Researcher: The target is a DUF1249 domain-containing protein from a Gammaproteobacteria bacterium: MQSNYQFKLLNFNHLMQLYETNYCMIIRLLREKSMNKKPTSIKFSNHTLHYEPVSESKYTSIFKLYYKYWNDSSCNGEYHIKPHLIFTLYKDAKILDVQSLSQHQKFEDSINNKIKINLSIFKWLKSIISKPYIFQ

The starting antibody Fv is: VH: DVQLKQSGPGLVQPSQSLSITCTVSGFSLTSYAVHWVRQSPGKGLEWLGVIESDGKTDYNAAFISRLTISKDNSKSQVFFKMNSLQANDTGIYYCGRLGDDDPIDYWGQGTSVTVSS VL: DIQMTQTTSSLSASLGDRVTISCRASQDVLMDANWYQQKPDGTVKLLIYYAFVLQSGVPSRFSGSGSGTDYSLTISNLEQEDIATYFCQQGDKYPWTFGGGTKLEIK

A model of the two together, with the target as the first chain:
């Protein structure tokens, strides 16, 4: 096994690489210049991805990105959203970070957990941008 | 135990057709895509195409006019057919499973194909 | 089409050495760079995917790094079984494309 110092440096570099790559994918998906800071639907052939801005500042964009699902199991049916995540796009650092929307579900702050989460986001974003889509 | 077993080596005359069967075990063709890749002396490794779990296909544009990939889910078999072979089609032809994380994670043993000029 | 370039076609090293094999993409492939090992008998095995993720069952002496257009595979503590040809591949866009390969021999 590598020393703890060398192990932490390798994992930190991988996490930074994911933050930066996820930023690039979000910019490609949202085409930063064309986004007007309003809720937007991104339509694919068989589903719709929803962009919901939360806050905007000179250096930072905070937003949600999710699907809606109709659930008929309740009395009147209702929409559920998934995933339950909030994204922070740091414009000056050119990185994307992700956090849980639930106060009851904290991410563990270990570098390994952050890598796992951001690798999952990476896979999800890649699957999104690999398909043709239209803004609405 | 995931395996992809290909039909044996082939000698093909120019302008003839190549047929390879990839028989899979340890996974379902209804759950995983299968890709085809060849290796030739002149061009190295080339991606040829894919058959998705739902049966949709996508082909490298260089081969689309003469390549057909199909499957039989109940027999766990993927079929590769390429028409109008020429000498530069000589090489080793592989089938491979698309993994859960999207790269080809298991490869067949390869089928050596020789096209005499 | 995205071109993947491995400038080193063959490499000779001693047992126990550390070697690095480089691969360059003609455009940004967003970390979707994978590494395969082809043994002399023609069998092919996935080693690394998404630039740095080690495939299950692959020894930890293999590692990957890189982003954007520049990627590398590192093998530490070379063993006799590492005699093989190593290929990079981009999975960002169809058609998937491969590097020309680097043949590793052990002195």
């Amino acid at each position: 096994m590598q020393s703890n110092y060398q192990f932490k440096l390798l994992n930190f570099n991988h996490l930074m690489q994911l933050y930066e790559t996820n930023y690039c994918m979000i910019i490609r998906l949202l085409r930063e210049k064309s986004m007007n800071k309003k809720p937007t639907s991104i339509k694919f052939s068989n589903h719709t991805l929803h962009y919901e801005p939360v806050s905007e500042s000179k250096y930072t964009s905070i937003f949600k990105l999710y699907y809606k699902y109709w659930n008929d199991s309740s009395c009147n049916g209702e929409y559920h959203i998934k995933p339950h995540l909030i994204f922070t796009l740091y414009k000056d650092a050119k990185i994307l970070d992700v956090q849980s929307l639930s106060q009851h579900q904290k991410f563990e702050d270990s570098i390994n957990n952050k890598i796992k989460i951001n690798l999952s986001i990476f896979k999800w974003l890649k699957s999104i941008i690999s398909k043709p889509y239209i803004f609405q | 135990d995931v395996q992809l077993k290909q039909s044996g080596p082939g000698l093909v005359q120019p302008s003839q057709s190549l047929s390879i069967t990839c028989t899979v075990s340890g996974f379902s063709l209804t759950s995983y895509a299968v890709h085809w890749v060849r290796q030739s002396p002149g061009k190295g490794l080339e991606w040829l195409g894919v058959i998705e779990s739902d049966g949709k296909t996508d082909y490298n544009a260089a081969f689309i006019s003469r390549l057909t990939i199909s499957k039989d889910n109940s027999k766990s078999q993927v079929f590769f057919k390429m028409n109008s072979l020429q000498a530069n089609d000589t090489g080793i032809y592989y089938c491979g499973r698309l993994g859960d994380d999207d790269p080809i994670d298991y490869w067949g043993q390869g089928t050596s194909v020789t096209v005499s000029s | 089409d995205i071109q993947m370039t491995q400038t080193t076609s063959s490499l000779s090293a001693s047992l126990g050495d550390r070697v690095t094999i480089s691969c360059r993409a003609s455009q940004d492939v967003l970390m979707d760079a994978n590494w395969y090992q082809q043994k002399p008998d023609g069998t092919v095995k996935l080693l690394i995917y998404y630039a740095f993720v080690l495939q299950s069952g692959v020894p930890s002496r293999f590692s990957g790094s890189g982003s954007g257009t520049d990627y590398s595979l590192t093998i530490s503590n070379l063993e006799q079984e590492d005699i093989a040809t190593y290929f990079c591949q981009q999975g960002d866009k169809y058609p998937w494309t491969f590097g020309g390969g680097t043949k590793l021999e052990i002195k």

Where does it sit?

Modeller: On a largely helical surface, where Leu18, Met25, Leu119 and Phe122 offer hydrophobic packing beside the charged Lys123 and Lys126. Antibody residues are marked HC (heavy chain) or LC (light chain) and numbered sequentially along each; unmarked residues are the target's. Every structure and binding effect here, however believable, is computed rather than measured.

Researcher: What about HC Asp101 to Tyr with LC Met31 to Tyr? The aspartate forms a salt bridge with Lys123; the methionine packs against Gln17, Leu18, Thr21 and Phe122.

Modeller: Computed binding goes down sharply, and no reliable pose emerges. Losing the charge pair or crowding LC 31 could be responsible.

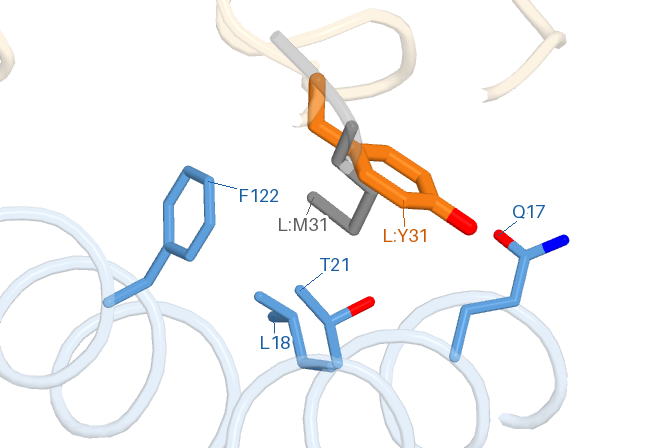
LC Met31 to Tyr near Gln17, Leu18, Thr21 and Phe122, with old side chains gray, new ones orange and target residues blue. Only one of the repeated predictions is pictured each time, with dashes for its possible hydrogen bonds; the text goes by what most predictions agree on, which may be fewer bonds.

Researcher: And LC Leu30 to Tyr, LC Phe52 to Tyr and LC Asp92 to Ser? They meet Thr21 and Met25, His14 and Leu18, and Lys126, respectively.

Modeller: That design ranks far worse, with no dependable placement. It enlarges two hydrophobic contact residues and removes a salt bridge, so the cause is unclear.

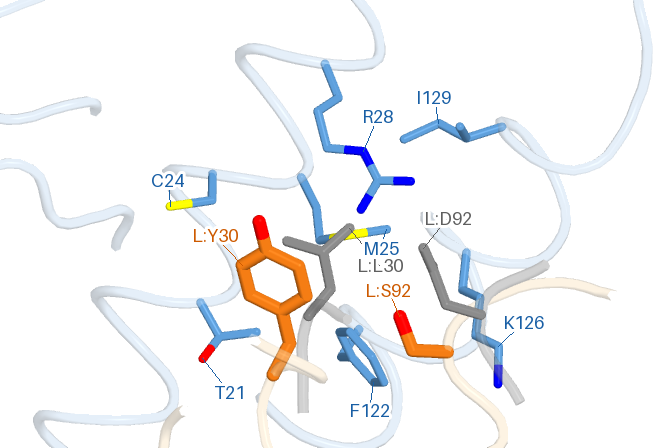
LC Leu30 to Tyr and LC Asp92 to Ser, with Thr21, Met25 and Lys126.

Researcher: HC Lys56 to Arg in CDR-H2, with HC Asp102 to Leu in CDR-H3? Neither original holds a steady contact.

Modeller: The pair is predicted to boost binding and becomes the incumbent, the best design so far. HC Arg56 reaches Pro132, while HC Leu102 makes no lasting contact. LC Asp92 gains a salt bridge with Arg28, and LC Leu30 trades Thr21 for Cys24, so the benefit may be partly indirect.

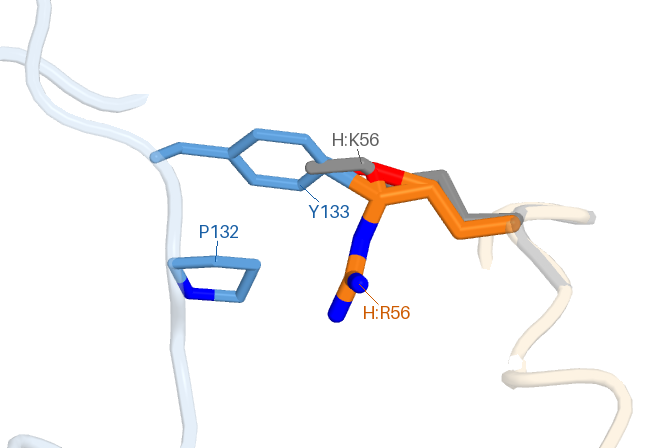
HC Lys56 to Arg beside Pro132 and Tyr133, with the old binder laid onto the new pose.

Researcher: HC Asp54 to Pro and LC Tyr50 to Arg? The aspartate has no regular partner; the tyrosine lies against Leu119, Phe122 and Lys123.

Modeller: Computed binding goes down steeply, leaving the pose uncertain. Arginine probably suits a hydrophobic patch flanked by lysines poorly, though proline could also distort CDR-H2.

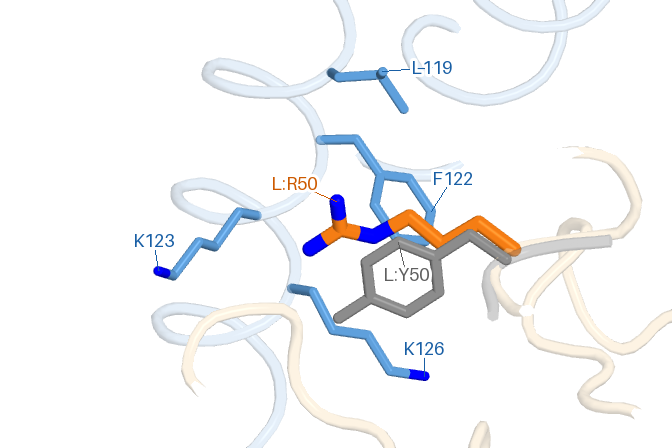
LC Tyr50 to Arg near Leu119, Phe122, Lys123 and Lys126.

Researcher: HC Asp58 to Tyr, LC Met31 to Ile and LC Lys93 to Arg? The first lacks steady contacts, the second touches Gln17, Leu18 and Phe122, and the third sits near the like-charged Arg28.

Modeller: This ranks better and is the new incumbent. In a shifted pose, HC Tyr58 meets Tyr133, LC Ile31 meets Thr21 and Phe122, and LC Leu54 gains a backbone hydrogen bond to Gln6. LC Arg93 still faces Arg28, so added packing seems a likelier explanation than charge.

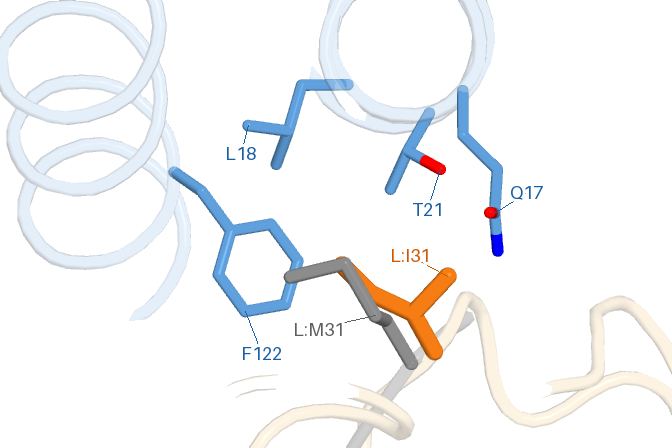
LC Met31 to Ile among Gln17, Leu18, Thr21 and Phe122.

Researcher: HC Thr57 to Val, where there is no stable contact, and LC Leu54 to Ile, at that Gln6 bond?

Modeller: Computed binding is essentially unchanged, so the incumbent stays. HC Val57 only grazes Phe135, and the backbone bond survives, presumably because it needs no particular side chain.

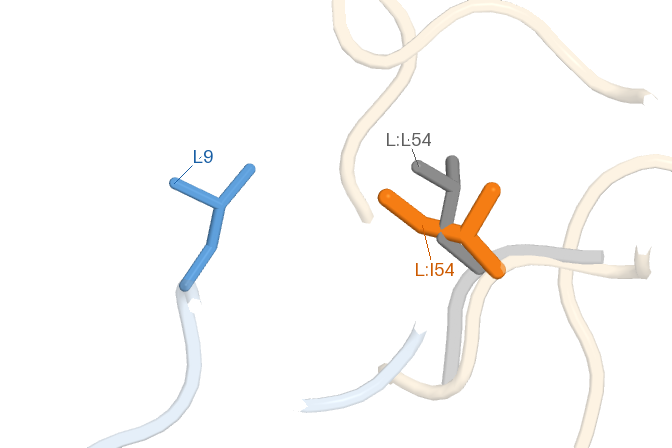
LC Leu54 to Ile beside Leu9.

Researcher: LC Ile31 to Trp and LC Tyr50 to Val? Both touch Phe122, with the isoleucine also on Thr21 and the tyrosine on Lys123.

Modeller: They are predicted to diminish binding greatly. LC Trp31 spreads over Thr21, Cys24, Met25 and Phe122, and LC Val50 touches Leu119 and Phe122. But the pose moves, and LC Leu30, LC Phe52 and LC Val53 lose contacts. The bulky ring may displace its neighbours, while valine cannot fill tyrosine's space.

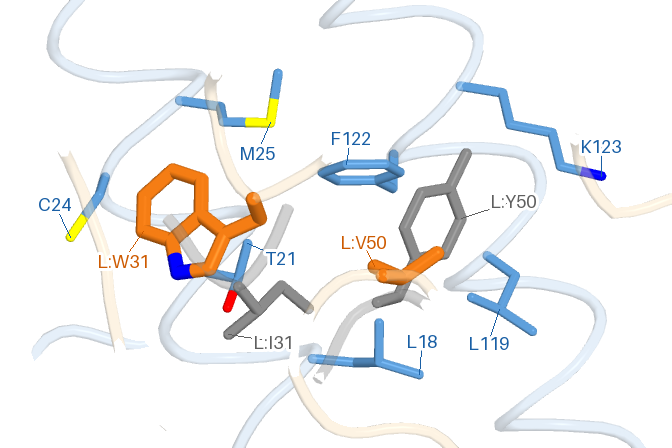
LC Ile31 to Trp and LC Tyr50 to Val, with Thr21, Met25, Leu119 and Phe122.

Researcher: LC Tyr49 to Ser and LC Asp92 to Arg? The framework tyrosine brushes Gln2 and Gln6; the aspartate pairs with Arg28.

Modeller: The design ranks worse. LC Ser49 finds Tyr5, but LC Arg92 replaces attraction to Arg28 with likely repulsion, and LC Leu30 loses Met25.

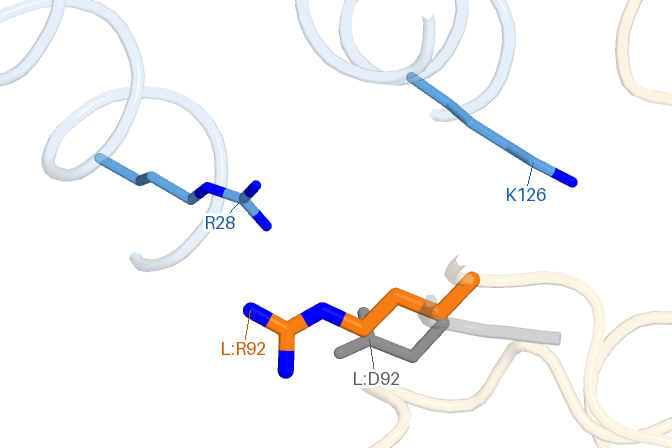
LC Asp92 to Arg near Arg28 and Lys126.

Researcher: HC Pro103 to Val and LC Ile31 to Ser? The proline has no consistent contact; the isoleucine rests on Thr21 and Phe122.

Modeller: Computed binding goes up, making this the incumbent. LC Ser31 hydrogen-bonds to Gln17, and LC Leu30's backbone to Thr21. HC Val103 stays clear of the target, but HC Leu102 now touches Ser127 and makes a backbone hydrogen bond to Lys126. A smaller side chain in CDR-L1 and a freer CDR-H3 may both allow closer seating.

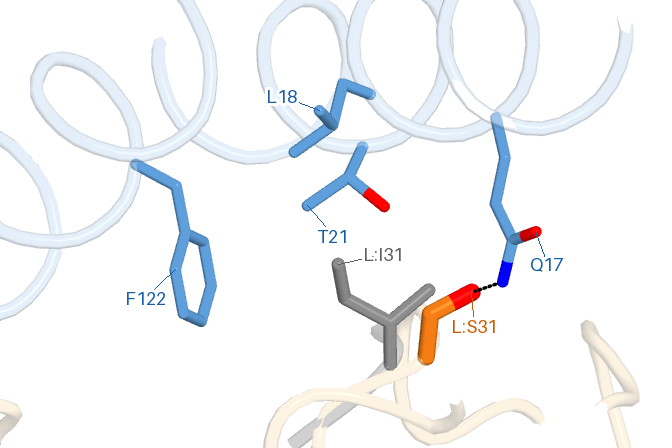
LC Ile31 to Ser with Gln17, Leu18, Thr21 and Phe122.

Researcher: LC Tyr50 to Leu and LC Arg93 to Lys? The tyrosine now packs against Leu18, Thr21, Leu119 and Phe122, hydrogen-bonding to Thr21 and Gln17's backbone. The arginine remains near Arg28.

Modeller: This combination ranks worse. LC Leu50 retains only Phe122, and LC Lys93 keeps the like charge. Leucine's shorter reach and missing hydroxyl probably explain the drop.

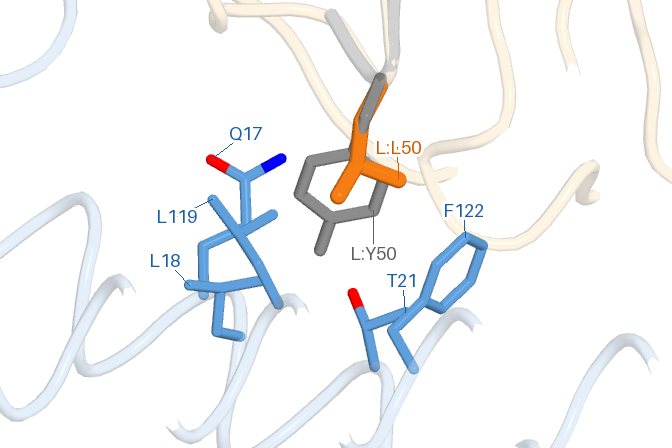
LC Tyr50 to Leu among Gln17, Leu18, Thr21, Leu119 and Phe122.

Researcher: HC Glu52 to Asp and LC Asp32 to Gly? The glutamate touches Ile134; the aspartate lies on Phe122 and pairs with Lys126.

Modeller: Computed binding goes down a long way. Neither replacement holds a contact, the pose changes, and HC Leu102 loses its bond to Lys126. Both shortened residues may have served as anchors.

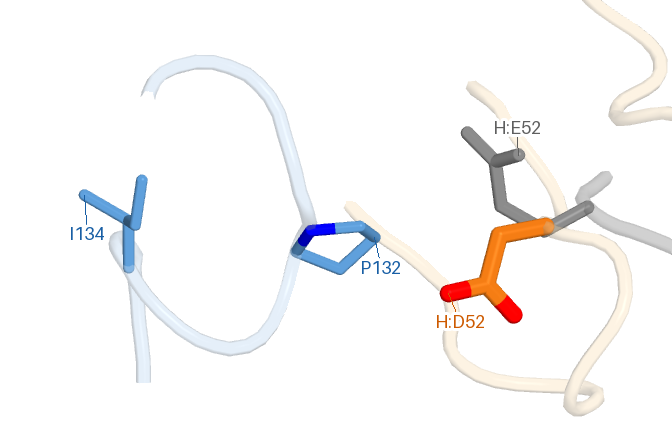
HC Glu52 to Asp near Pro132 and Ile134.

Researcher: HC Arg56 to Leu, LC Leu54 to Ile and LC Asp92 to Asn? Currently the arginine touches Phe135, the leucine has no firm partner, and the aspartate pairs with Arg28.

Modeller: It ranks about level, and the incumbent stands. Neither HC Leu56 nor LC Ile54 engages the target. In an altered pose, LC Asn92 makes a backbone hydrogen bond to Arg28, LC Arg93 packs against Arg28, and HC Tyr58 reaches Pro132, perhaps offsetting the lost salt bridge.

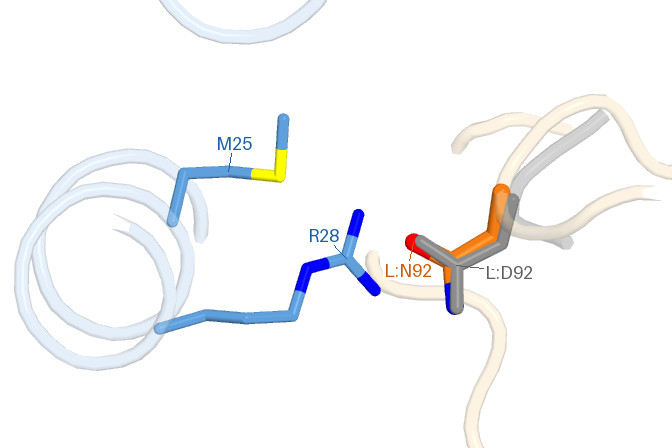
LC Asp92 to Asn beside Met25 and Arg28.

Researcher: HC Asp101 to Glu, at the Lys123 salt bridge, and LC Phe52 to Asn, against His14 and Gln17?

Modeller: A large fall in computed binding follows, without a trustworthy pose. Glutamate preserves the charge, so its extra length or the missing aromatic ring could be the problem.

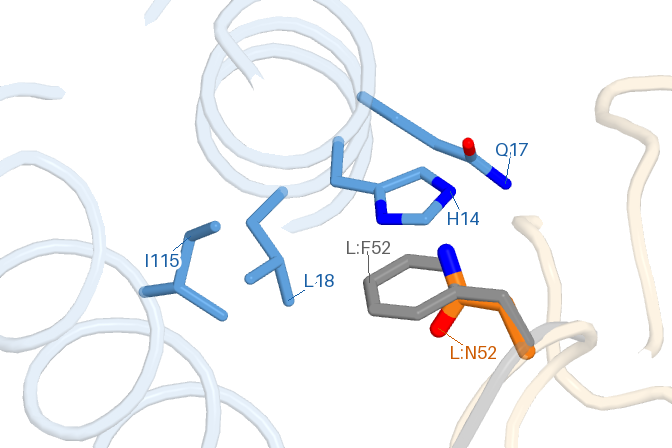
LC Phe52 to Asn near His14, Gln17 and Leu18, with the variant laid onto the earlier design's pose.

Researcher: LC Asp32 to Asn and LC Tyr50 to Ala? One pairs with Lys126; the other spans Gln17, Leu18, Thr21, Leu119 and Phe122.

Modeller: These substitutions are predicted to diminish binding. The pose shifts, LC Asn32 touches Phe122 and Lys126 without a salt bridge, and LC Ala50 keeps just Phe122. Both losses plausibly contribute.

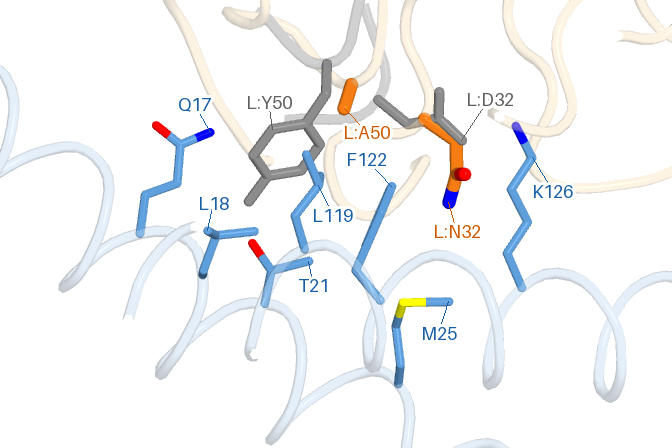
LC Tyr50 to Ala and LC Asp32 to Asn, with Thr21, Leu119, Phe122 and Lys126.

Researcher: HC Asp54 to Tyr, LC Gly91 to Leu and LC Asp92 to Gly? The first has no steady partner, the glycine's backbone bonds to Lys126, and the last pairs with Arg28.

Modeller: Computed binding goes down. The binder repositions, LC Leu91 only skims Lys126, and neither other replacement holds a contact. Losing both polar links from CDR-L3 is the likely cost.

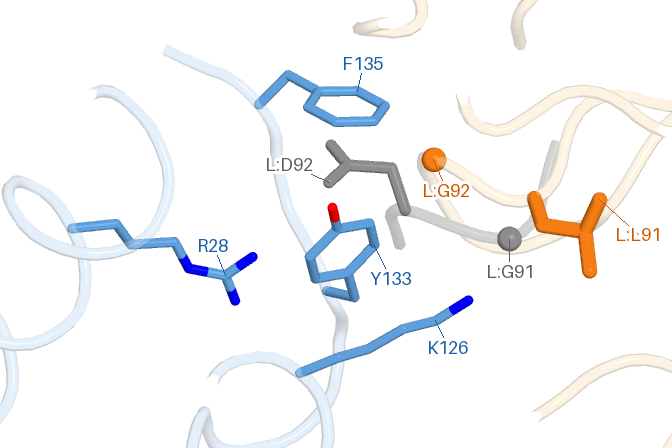
LC Asp92 to Gly and LC Gly91 to Leu near Arg28 and Lys126.

Researcher: LC Asp32 to Trp, LC Asp92 to Ser and LC Tyr94 to His? They contact Phe122 and Lys126, Arg28, and Ile134, respectively.

Modeller: The design ranks much worse and has no convincing pose. Removing two acids that face positive residues probably hurts, as may tryptophan's bulk.

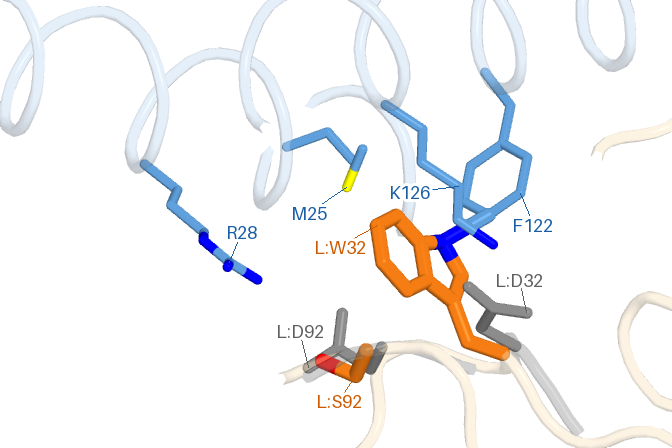
LC Asp32 to Trp and LC Asp92 to Ser, with Arg28, Phe122 and Lys126.

Researcher: Which design is best overall?

Modeller: The incumbent carrying HC Arg56, HC Tyr58, HC Leu102, HC Val103, LC Ser31 and LC Arg93. It ranks far better than the start, with a confidently predicted interface: VH: DVQLKQSGPGLVQPSQSLSITCTVSGFSLTSYAVHWVRQSPGKGLEWLGVIESDGRTYYNAAFISRLTISKDNSKSQVFFKMNSLQANDTGIYYCGRLGDDLVIDYWGQGTSVTVSS VL: DIQMTQTTSSLSASLGDRVTISCRASQDVLSDANWYQQKPDGTVKLLIYYAFVLQSGVPSRFSGSGSGTDYSLTISNLEQEDIATYFCQQGDRYPWTFGGGTKLEIK

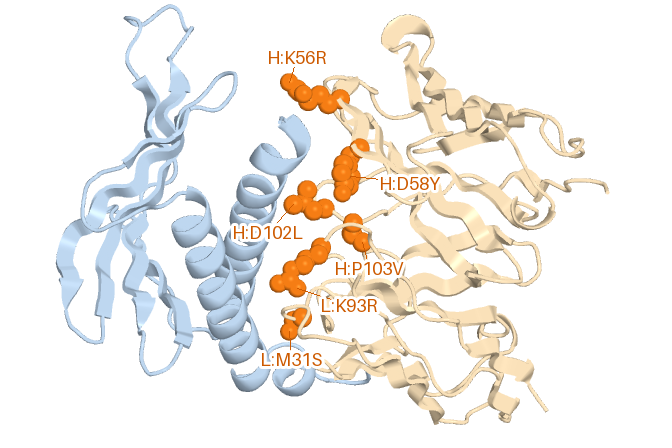
The final complex, target pale blue and binder pale orange, with side chains that differ from the start as orange spheres.

Researcher: What does this target want from a binder?

Modeller: Substitutions always come in groups, so individual preferences are inferences. The predictions favor tyrosine at LC 50, combining hydrophobic packing with hydrogen bonds to Gln17 and Thr21. Around it, they favor small, polar serine at LC 31, leucine at LC 30 against Cys24 and Met25, and phenylalanine at LC 52 against His14.

They also favor aspartates at HC 101, LC 32 and LC 92, facing Lys123, Lys126 and Arg28, although asparagine appears tolerable at LC 92. LC Gly91 and HC Leu102 add backbone bonds to Lys126, while HC Glu52 and LC Tyr94 cover Ile134.

The changes to avoid, on these predictions, are large aromatics at LC 31, replacing LC Tyr50, removing the acid at LC 32, and putting a positive charge at LC 92.